Target, the Fe-S protein assembly co-chaperone HscB from Buchnera aphidicola: MNYFQLFNLPEKFLIDQKLLVKNFYDLQKKFHPDLFILDTPLIQQKALKQSILINNAFQTLKNPYHRAEYLLNLNNIDLNDKKFKLNDNNFFKKYLNLCENFNKIKLMSLSKNKLIIFNKNIIMIKIKQYNEKIAIELENKKWLYANYTIQKIYYFIKLQKNIEKEIRANNIY

Starting design, a 64-residue minibinder: SDEEEEDLDDLKKLIAKIAKDGPEKLTDDETERLADLLEKFFQNPTPESEALFKRLSEIWDKSQ

Modelled complex:
Amino acid sequence: MNYFQLFNLPEKFLIDQKLLVKNFYDLQKKFHPDLFILDTPLIQQKALKQSILINNAFQTLKNPYHRAEYLLNLNNIDLNDKKFKLNDNNFFKKYLNLCENFNKIKLMSLSKNKLIIFNKNIIMIKIKQYNEKIAIELENKKWLYANYTIQKIYYFIKLQKNIEKEIRANNIY
Amino acid sequence: SDEEEEDLDDLKKLIAKIAKDGPEKLTDDETERLADLLEKFFQNPTPESEALFKRLSEIWDKSQ
């Protein structure tokens, strides 16, 4: 029984998130420790293990990137396996150019405002494009394509976090 | 200069494409060019480039 089956959801990337939350709470009510206080220690332990499983499954499916990785794993693609590792020199060249743009802009006068413009018009747009591509690829069962697209979006998310940290840090001198 | 005029023309074309098709329709090469142009004109602003940045910000605000 996989996590989608546990919550009575279709095995797809695009899921009804309200239904996920509802089914999570319904399952947790069934395995609440107070329901088993008069049962044997063995039954109490089994109920606790089931509650932990339900919580872990919920945390996996509620996050779209964790859900995507889980769906890939069900289809025999482990994103952490060396043979599925991203190896796209053109992507890395273009990504490193964006990192260089960021590093230069952050040293300019009025860099906070310039970084906001750069983040909005470049990085956030790349993230939006890749999110749409991941959803399309997973819905069309293009597992290997989705594996590489997910790895690419993680680079942009990391860059976005660094830009946002710089924006919040105030450019003191 | 001829280089600055070409850069401004490229920036205008990219902004026109964003306005017409949406920013999500830019190719990776067009995105890289836009990022380079933003950096370049942030370093050496002109009245023309500042007007283009204002238009770009307005497009983004409307696309929310």

The site was a mostly helical face of HscB, with hydrophobic Leu98, Ile105, Met108, Ile117, Phe118, Ile122 and Ile125 among lysines and asparagines. The binder's second helix lay along it, helped by the preceding loop and the third helix. Below, residues numbered up to 64 are the binder's and higher ones are the target's. All structures and binding effects here were computed, and however reasonable they look, none was measured.

Each candidate was built on and compared with the template, meaning the best design so far.

The first candidate, Glu32Leu/Glu39Tyr, was predicted to impair binding severely. On the second helix, Glu32 had paired with the target's Lys94 and hydrogen-bonded to Asn97, while Glu39 did likewise with Lys104 and Asn101. No reliable pose emerged, perhaps because two acids facing lysines were removed together.

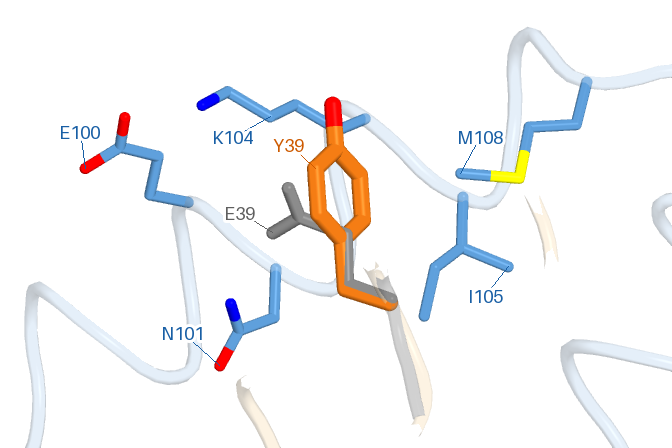
Glu39Tyr overlaid on the template pose near Asn101, Lys104 and Ile105, with the old side chain gray, the new one orange and target residues blue. Each close-up shows one of several predicted models, with close polar atoms joined by dashes; only those that persist from model to model count as bonds in the text.

For Asp29Met/Glu39Arg, the prediction was impaired binding, again without a trustworthy pose. Asp29 had formed a salt bridge with Lys94, which methionine cannot do, and arginine would have brought a positive charge toward Lys104.

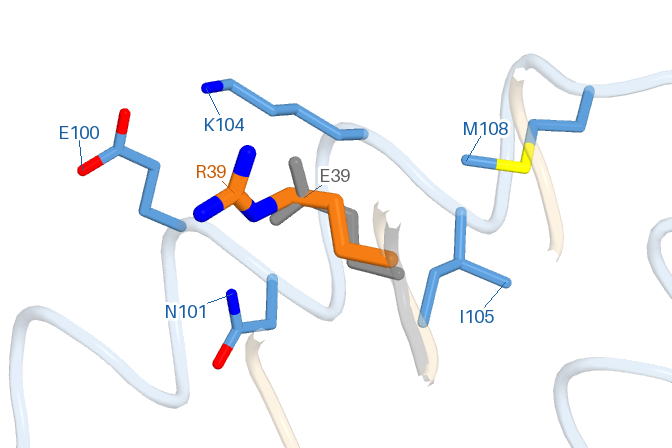
Glu39Arg overlaid on the template pose near Asn101 and Lys104.

Thr31Ile/Asp36Glu was also predicted to impair binding. Thr31 had rested against Ile122 and Lys126, and Asp36 had hydrogen-bonded to Asn97 and Asn101. A longer acid might have overshot those asparagines, but the pose was too uncertain to tell.

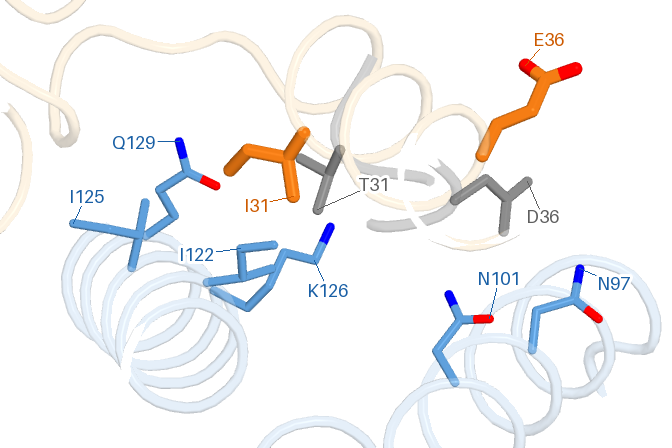
Thr31Ile/Asp36Glu with Asn97, Asn101, Ile122 and Lys126.

Gln43Lys/Ser57Thr was predicted to improve binding and became the template. Lys43 lay against Met108 just as glutamine had. On the third helix, Ser57 had grazed Ile117, whereas Thr57 made no consistent contact. These contacts did not explain the gain.

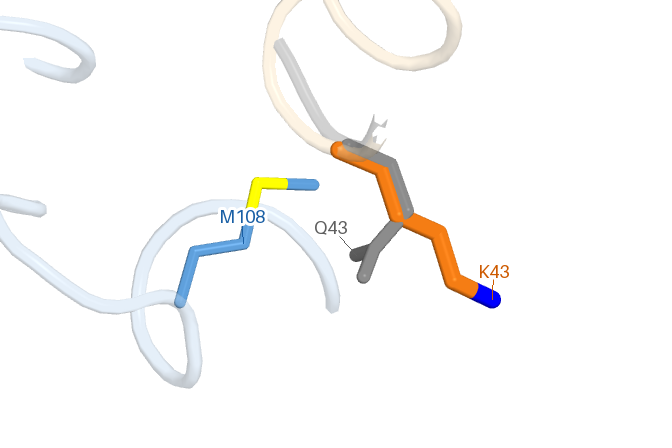
Gln43Lys beside Met108.

With Glu24Ile/Glu39Asp, predicted binding was badly impaired and no dependable pose was found. Loop residue Glu24 had bonded to Gln129 through its backbone, which a branched side chain might have disturbed. Aspartate at 39 kept the charge but may have been too short for Asn101 and Lys104.

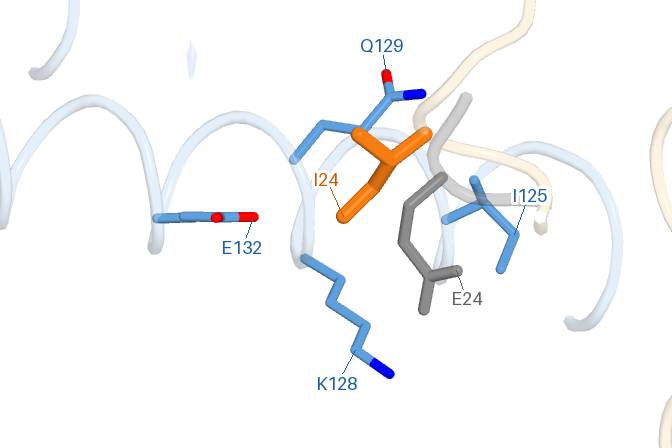
Glu24Ile overlaid on the template pose near Lys128, Gln129 and Glu132.

Pro23His/Leu38Tyr was predicted to impair binding sharply, leaving the pose unresolved. Pro23 had touched Ile125, and Leu38 had sat against Phe118 and Ile122. Either a looser loop or a bulky, polar ring in that hydrophobic patch could have been responsible.

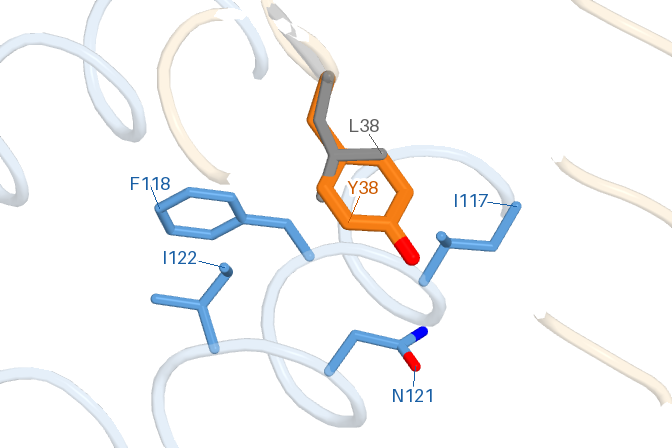
Leu38Tyr overlaid on the template pose near Phe118 and Ile122.

Ala35Gln/Leu56Glu was predicted to impair binding. Position 35 traded Ile122 for Leu98, and position 56 left Asn121 to touch Ile117 and pair with Lys120. The loop made new contacts, but Glu24 lost its bond to Gln129 and Asp28 let go of Lys94 and Lys126. Polar groups beside hydrophobic target residues may have cost more than the new salt bridge returned.

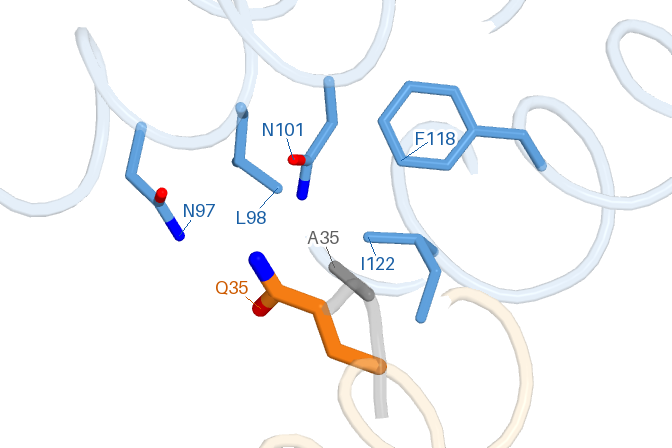
Ala35Gln with Leu98, Phe118 and Ile122.

Glu32Tyr alone was predicted to impair binding greatly, and no credible pose remained. This template apparently depended on the glutamate's links to Lys94 and Asn97, or could not accommodate a ring there.

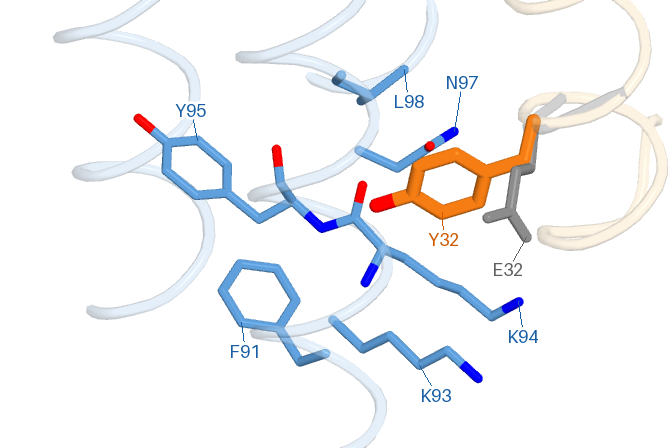
Glu32Tyr overlaid on the template pose near Lys94, Asn97 and Leu98.

A large impairment was likewise predicted for Asp28Glu/Asp36Leu, which could not be placed reliably. Asp28 had touched Lys94 and paired with Lys126. Glutamate preserved that charge with a longer reach, while leucine could not reproduce the hydrogen bonds from Asp36 to Asn97 and Asn101.

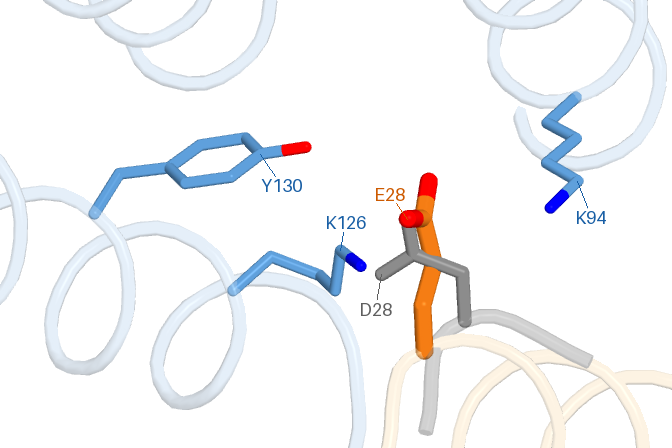
Asp28Glu with Lys94, Lys126 and Tyr130.

Asp28Trp/Glu39Trp was predicted to impair binding. Trp28 spread across Phe91, Lys94, Leu98, Lys126 and Phe156 and hydrogen-bonded to Tyr130, while Trp39 covered Lys104, Ile105 and Met108. However, the salt bridges to Lys126 and Lys104 vanished, as did the bond from position 39 to Asn101 and those from Glu32 and Asp36 to Asn97. The extra packing seemingly did not repay the polar losses.

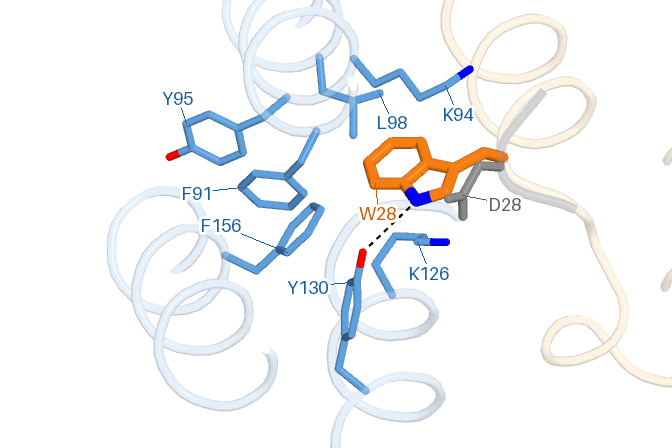
Asp28Trp with Phe91, Lys94, Leu98, Lys126, Tyr130 and Phe156.

Thr31Phe/Trp60Val was predicted to improve binding and was carried forward. Phe31 kept threonine's contacts with Ile122 and Lys126 and added Ile125. On the third helix, Val60 retained Met124 and Ile125 but exchanged Lys120 for Lys128. Elsewhere, the binder's Lys25 paired with Glu132 and Phe53 reached Ile117, while Asp28 lost its lysine contacts and Glu24 its bond to Gln129. Shifting bulk from 60 to 31 may have seated the helices better, though neither replacement was tested alone.

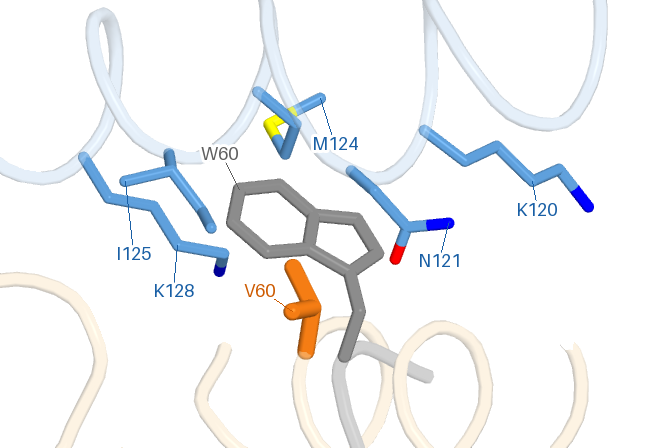
Trp60Val, with the old binder overlaid on the new pose, near Lys120, Met124, Ile125 and Lys128.

Glu32Tyr, tried on this new template, was predicted to improve binding and was kept. Glu32 had by then held only its salt bridge to Lys94, and tyrosine instead lay against Lys94 and Leu98. The pose shifted: Phe31 reached Phe156, Ala35 met Ile122 and Asp28 regained Lys126, while the loop left Glu132. The same replacement had thus given opposite predictions, presumably because Thr31Phe/Trp60Val had made the glutamate less important or opened room for the ring.

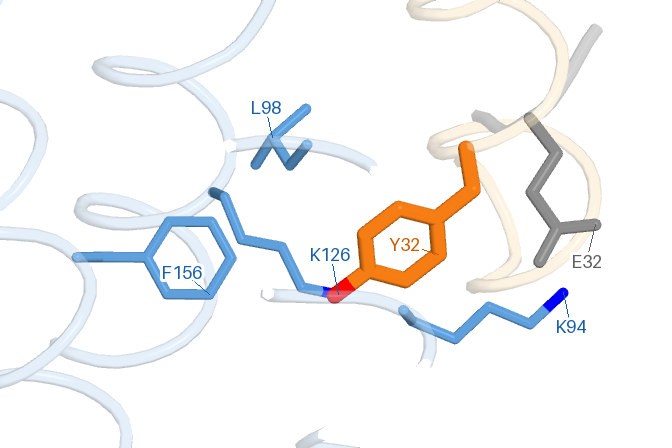
Glu32Tyr with Lys94, Leu98, Lys126 and Phe156.

Asp28Arg/Glu39Asp was predicted to impair binding heavily, with no convincing pose. Arginine put a like charge where Asp28 had paired with Lys126. Aspartate again shortened Glu39, which had bonded to Asn101 and lain along Lys104 and Ile105.

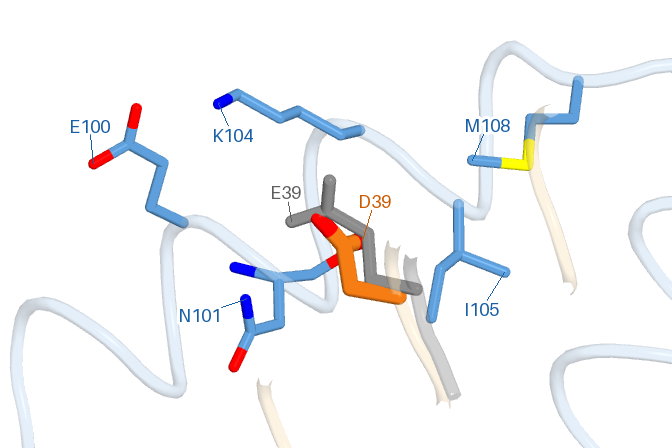
Glu39Asp overlaid on the template pose near Asn101, Lys104 and Ile105.

By itself, Phe31Met was predicted to impair binding strongly. Methionine still touched Ile122 and Lys126 but reached Ile125 in place of Phe156. Pro23 also lost its backbone bond to Gln129, and Val60 came off Ile125. This suggested that a rigid aromatic ring held the arrangement better than a flexible hydrophobic chain.

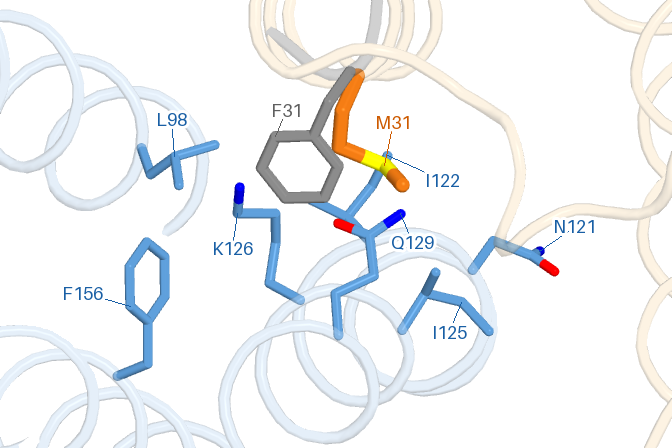
Phe31Met with Ile122, Ile125, Lys126 and Phe156.

Leu14Ile left predicted binding essentially unchanged and was not adopted. Neither side chain at this first-helix position consistently touched the target, although Leu38 picked up Phe118.

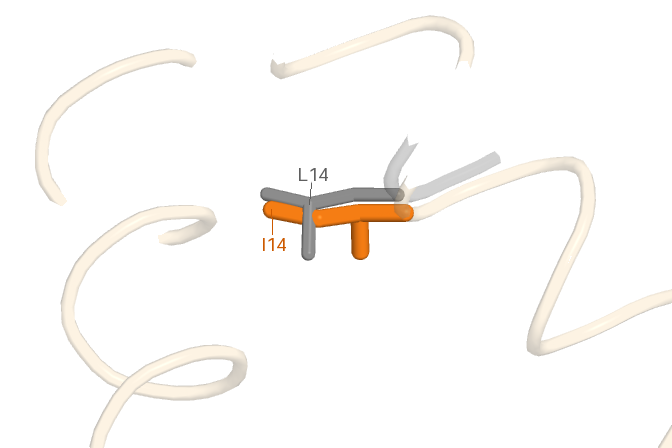
Leu14Ile, with no target residue near enough to draw.

Ala35Tyr was predicted to impair binding. Alanine had touched only Ile122, whereas tyrosine added Leu98 and Phe118 and hydrogen-bonded to Asn97 and Asn101. Meanwhile Phe31 lost Phe156, Asp36 lost Asn101 and Glu39 lost Lys104. The larger side chain probably displaced its neighbours, which would also fit the earlier Gln35 result.

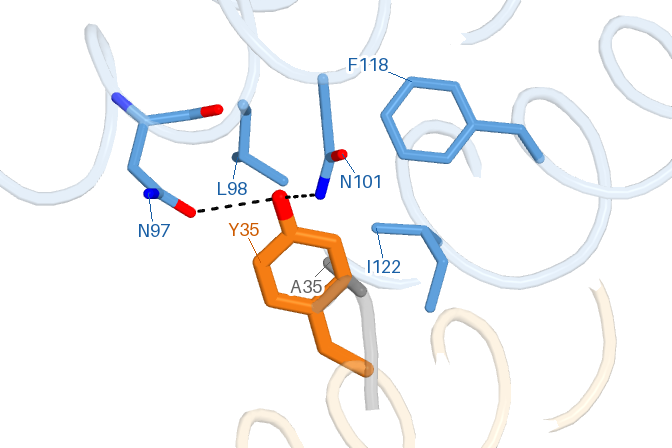
Ala35Tyr with Asn97, Leu98, Asn101, Phe118 and Ile122.

Leu38Ile made no appreciable difference to predicted binding, so the template stood. Both isomers rested on Ile122, and a new salt bridge from Glu24 to Lys128 brought no evident benefit.

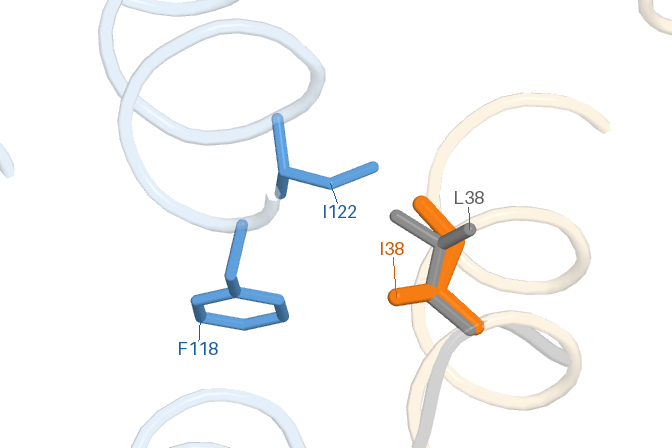
Leu38Ile beside Phe118 and Ile122.

Phe31Met/Phe42Tyr was predicted to impair binding markedly. Met31 again missed Phe156. Tyr42 kept phenylalanine's packing against Ile105, Met108 and Lys114 but lost Ile117 and the backbone bond to Lys114. As the pose moved, Pro23 parted from Gln129, Leu38 from Ile122 and Thr57 from Asn121. Since Phe31Met alone had a large effect, the tyrosine's share was unclear.

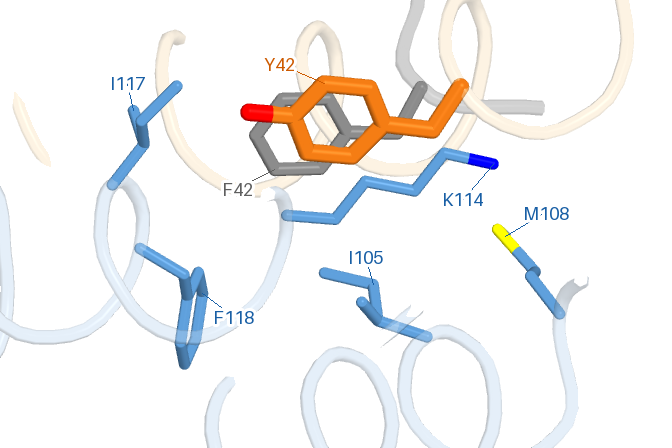
Phe42Tyr with Ile105, Met108, Lys114 and Ile117.

For Leu38Ile/Phe42Leu, predicted binding stayed about level, and the template was retained. Ile38 remained on Ile122, while Leu42 gave up Ile117 but preserved Ile105, Met108 and Lys114, backbone bond included. With Leu38Ile neutral alone, position 42 appeared not to require a ring.

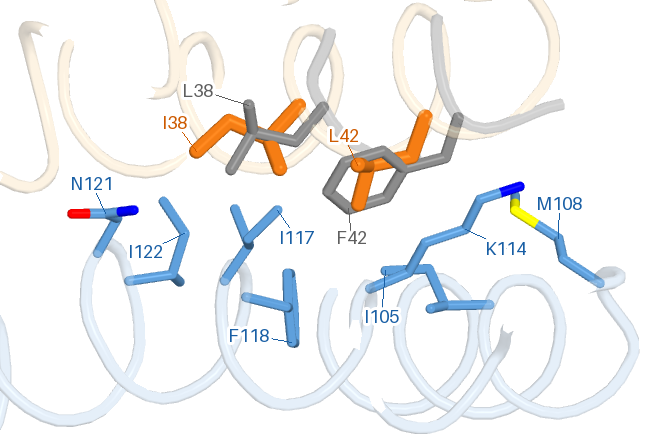
Leu38Ile/Phe42Leu with Ile105, Met108, Lys114, Ile117 and Ile122.

The best design overall carried Thr31Phe/Glu32Tyr/Gln43Lys/Ser57Thr/Trp60Val. It had a confidently modelled interface and was predicted to bind far better than the start.

Its sequence: SDEEEEDLDDLKKLIAKIAKDGPEKLTDDEFYRLADLLEKFFKNPTPESEALFKRLTEIVDKSQ

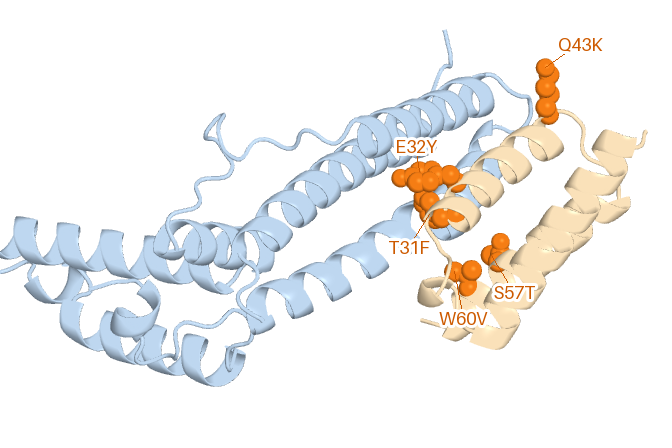
The final complex, with the target pale blue, the binder pale orange and side chains that differ from the start as orange spheres.

For this face of HscB, the predictions favored a hydrophobic second helix with well-placed acids. Position 31 did best with phenylalanine, against the target's Ile122, Lys126 and Phe156. Tyrosine at 32 suited Lys94 and Leu98, but only once Phe31 and Val60 were present. Around Ile122, the best design kept Leu34, a small Ala35 and leucine at 38, where isoleucine served equally. Phenylalanine or leucine at 42 covered Ile105 and Met108. The loop's backbone held Gln129, while the third helix offered Thr57 to Asn121, Val60 to Ile125 and Asp61 to Lys120.

The predictions also favored keeping Asp28 for Lys126, Asp36 for Asn101, and Glu39 for Asn101, Lys104 and Ile105. Every candidate that altered one of these fared worse, though always alongside a second replacement. They argued against methionine at 31, bulk at 35 and, less directly, positive charges facing the target's lysines or large rings that gained contacts at the expense of existing polar ones.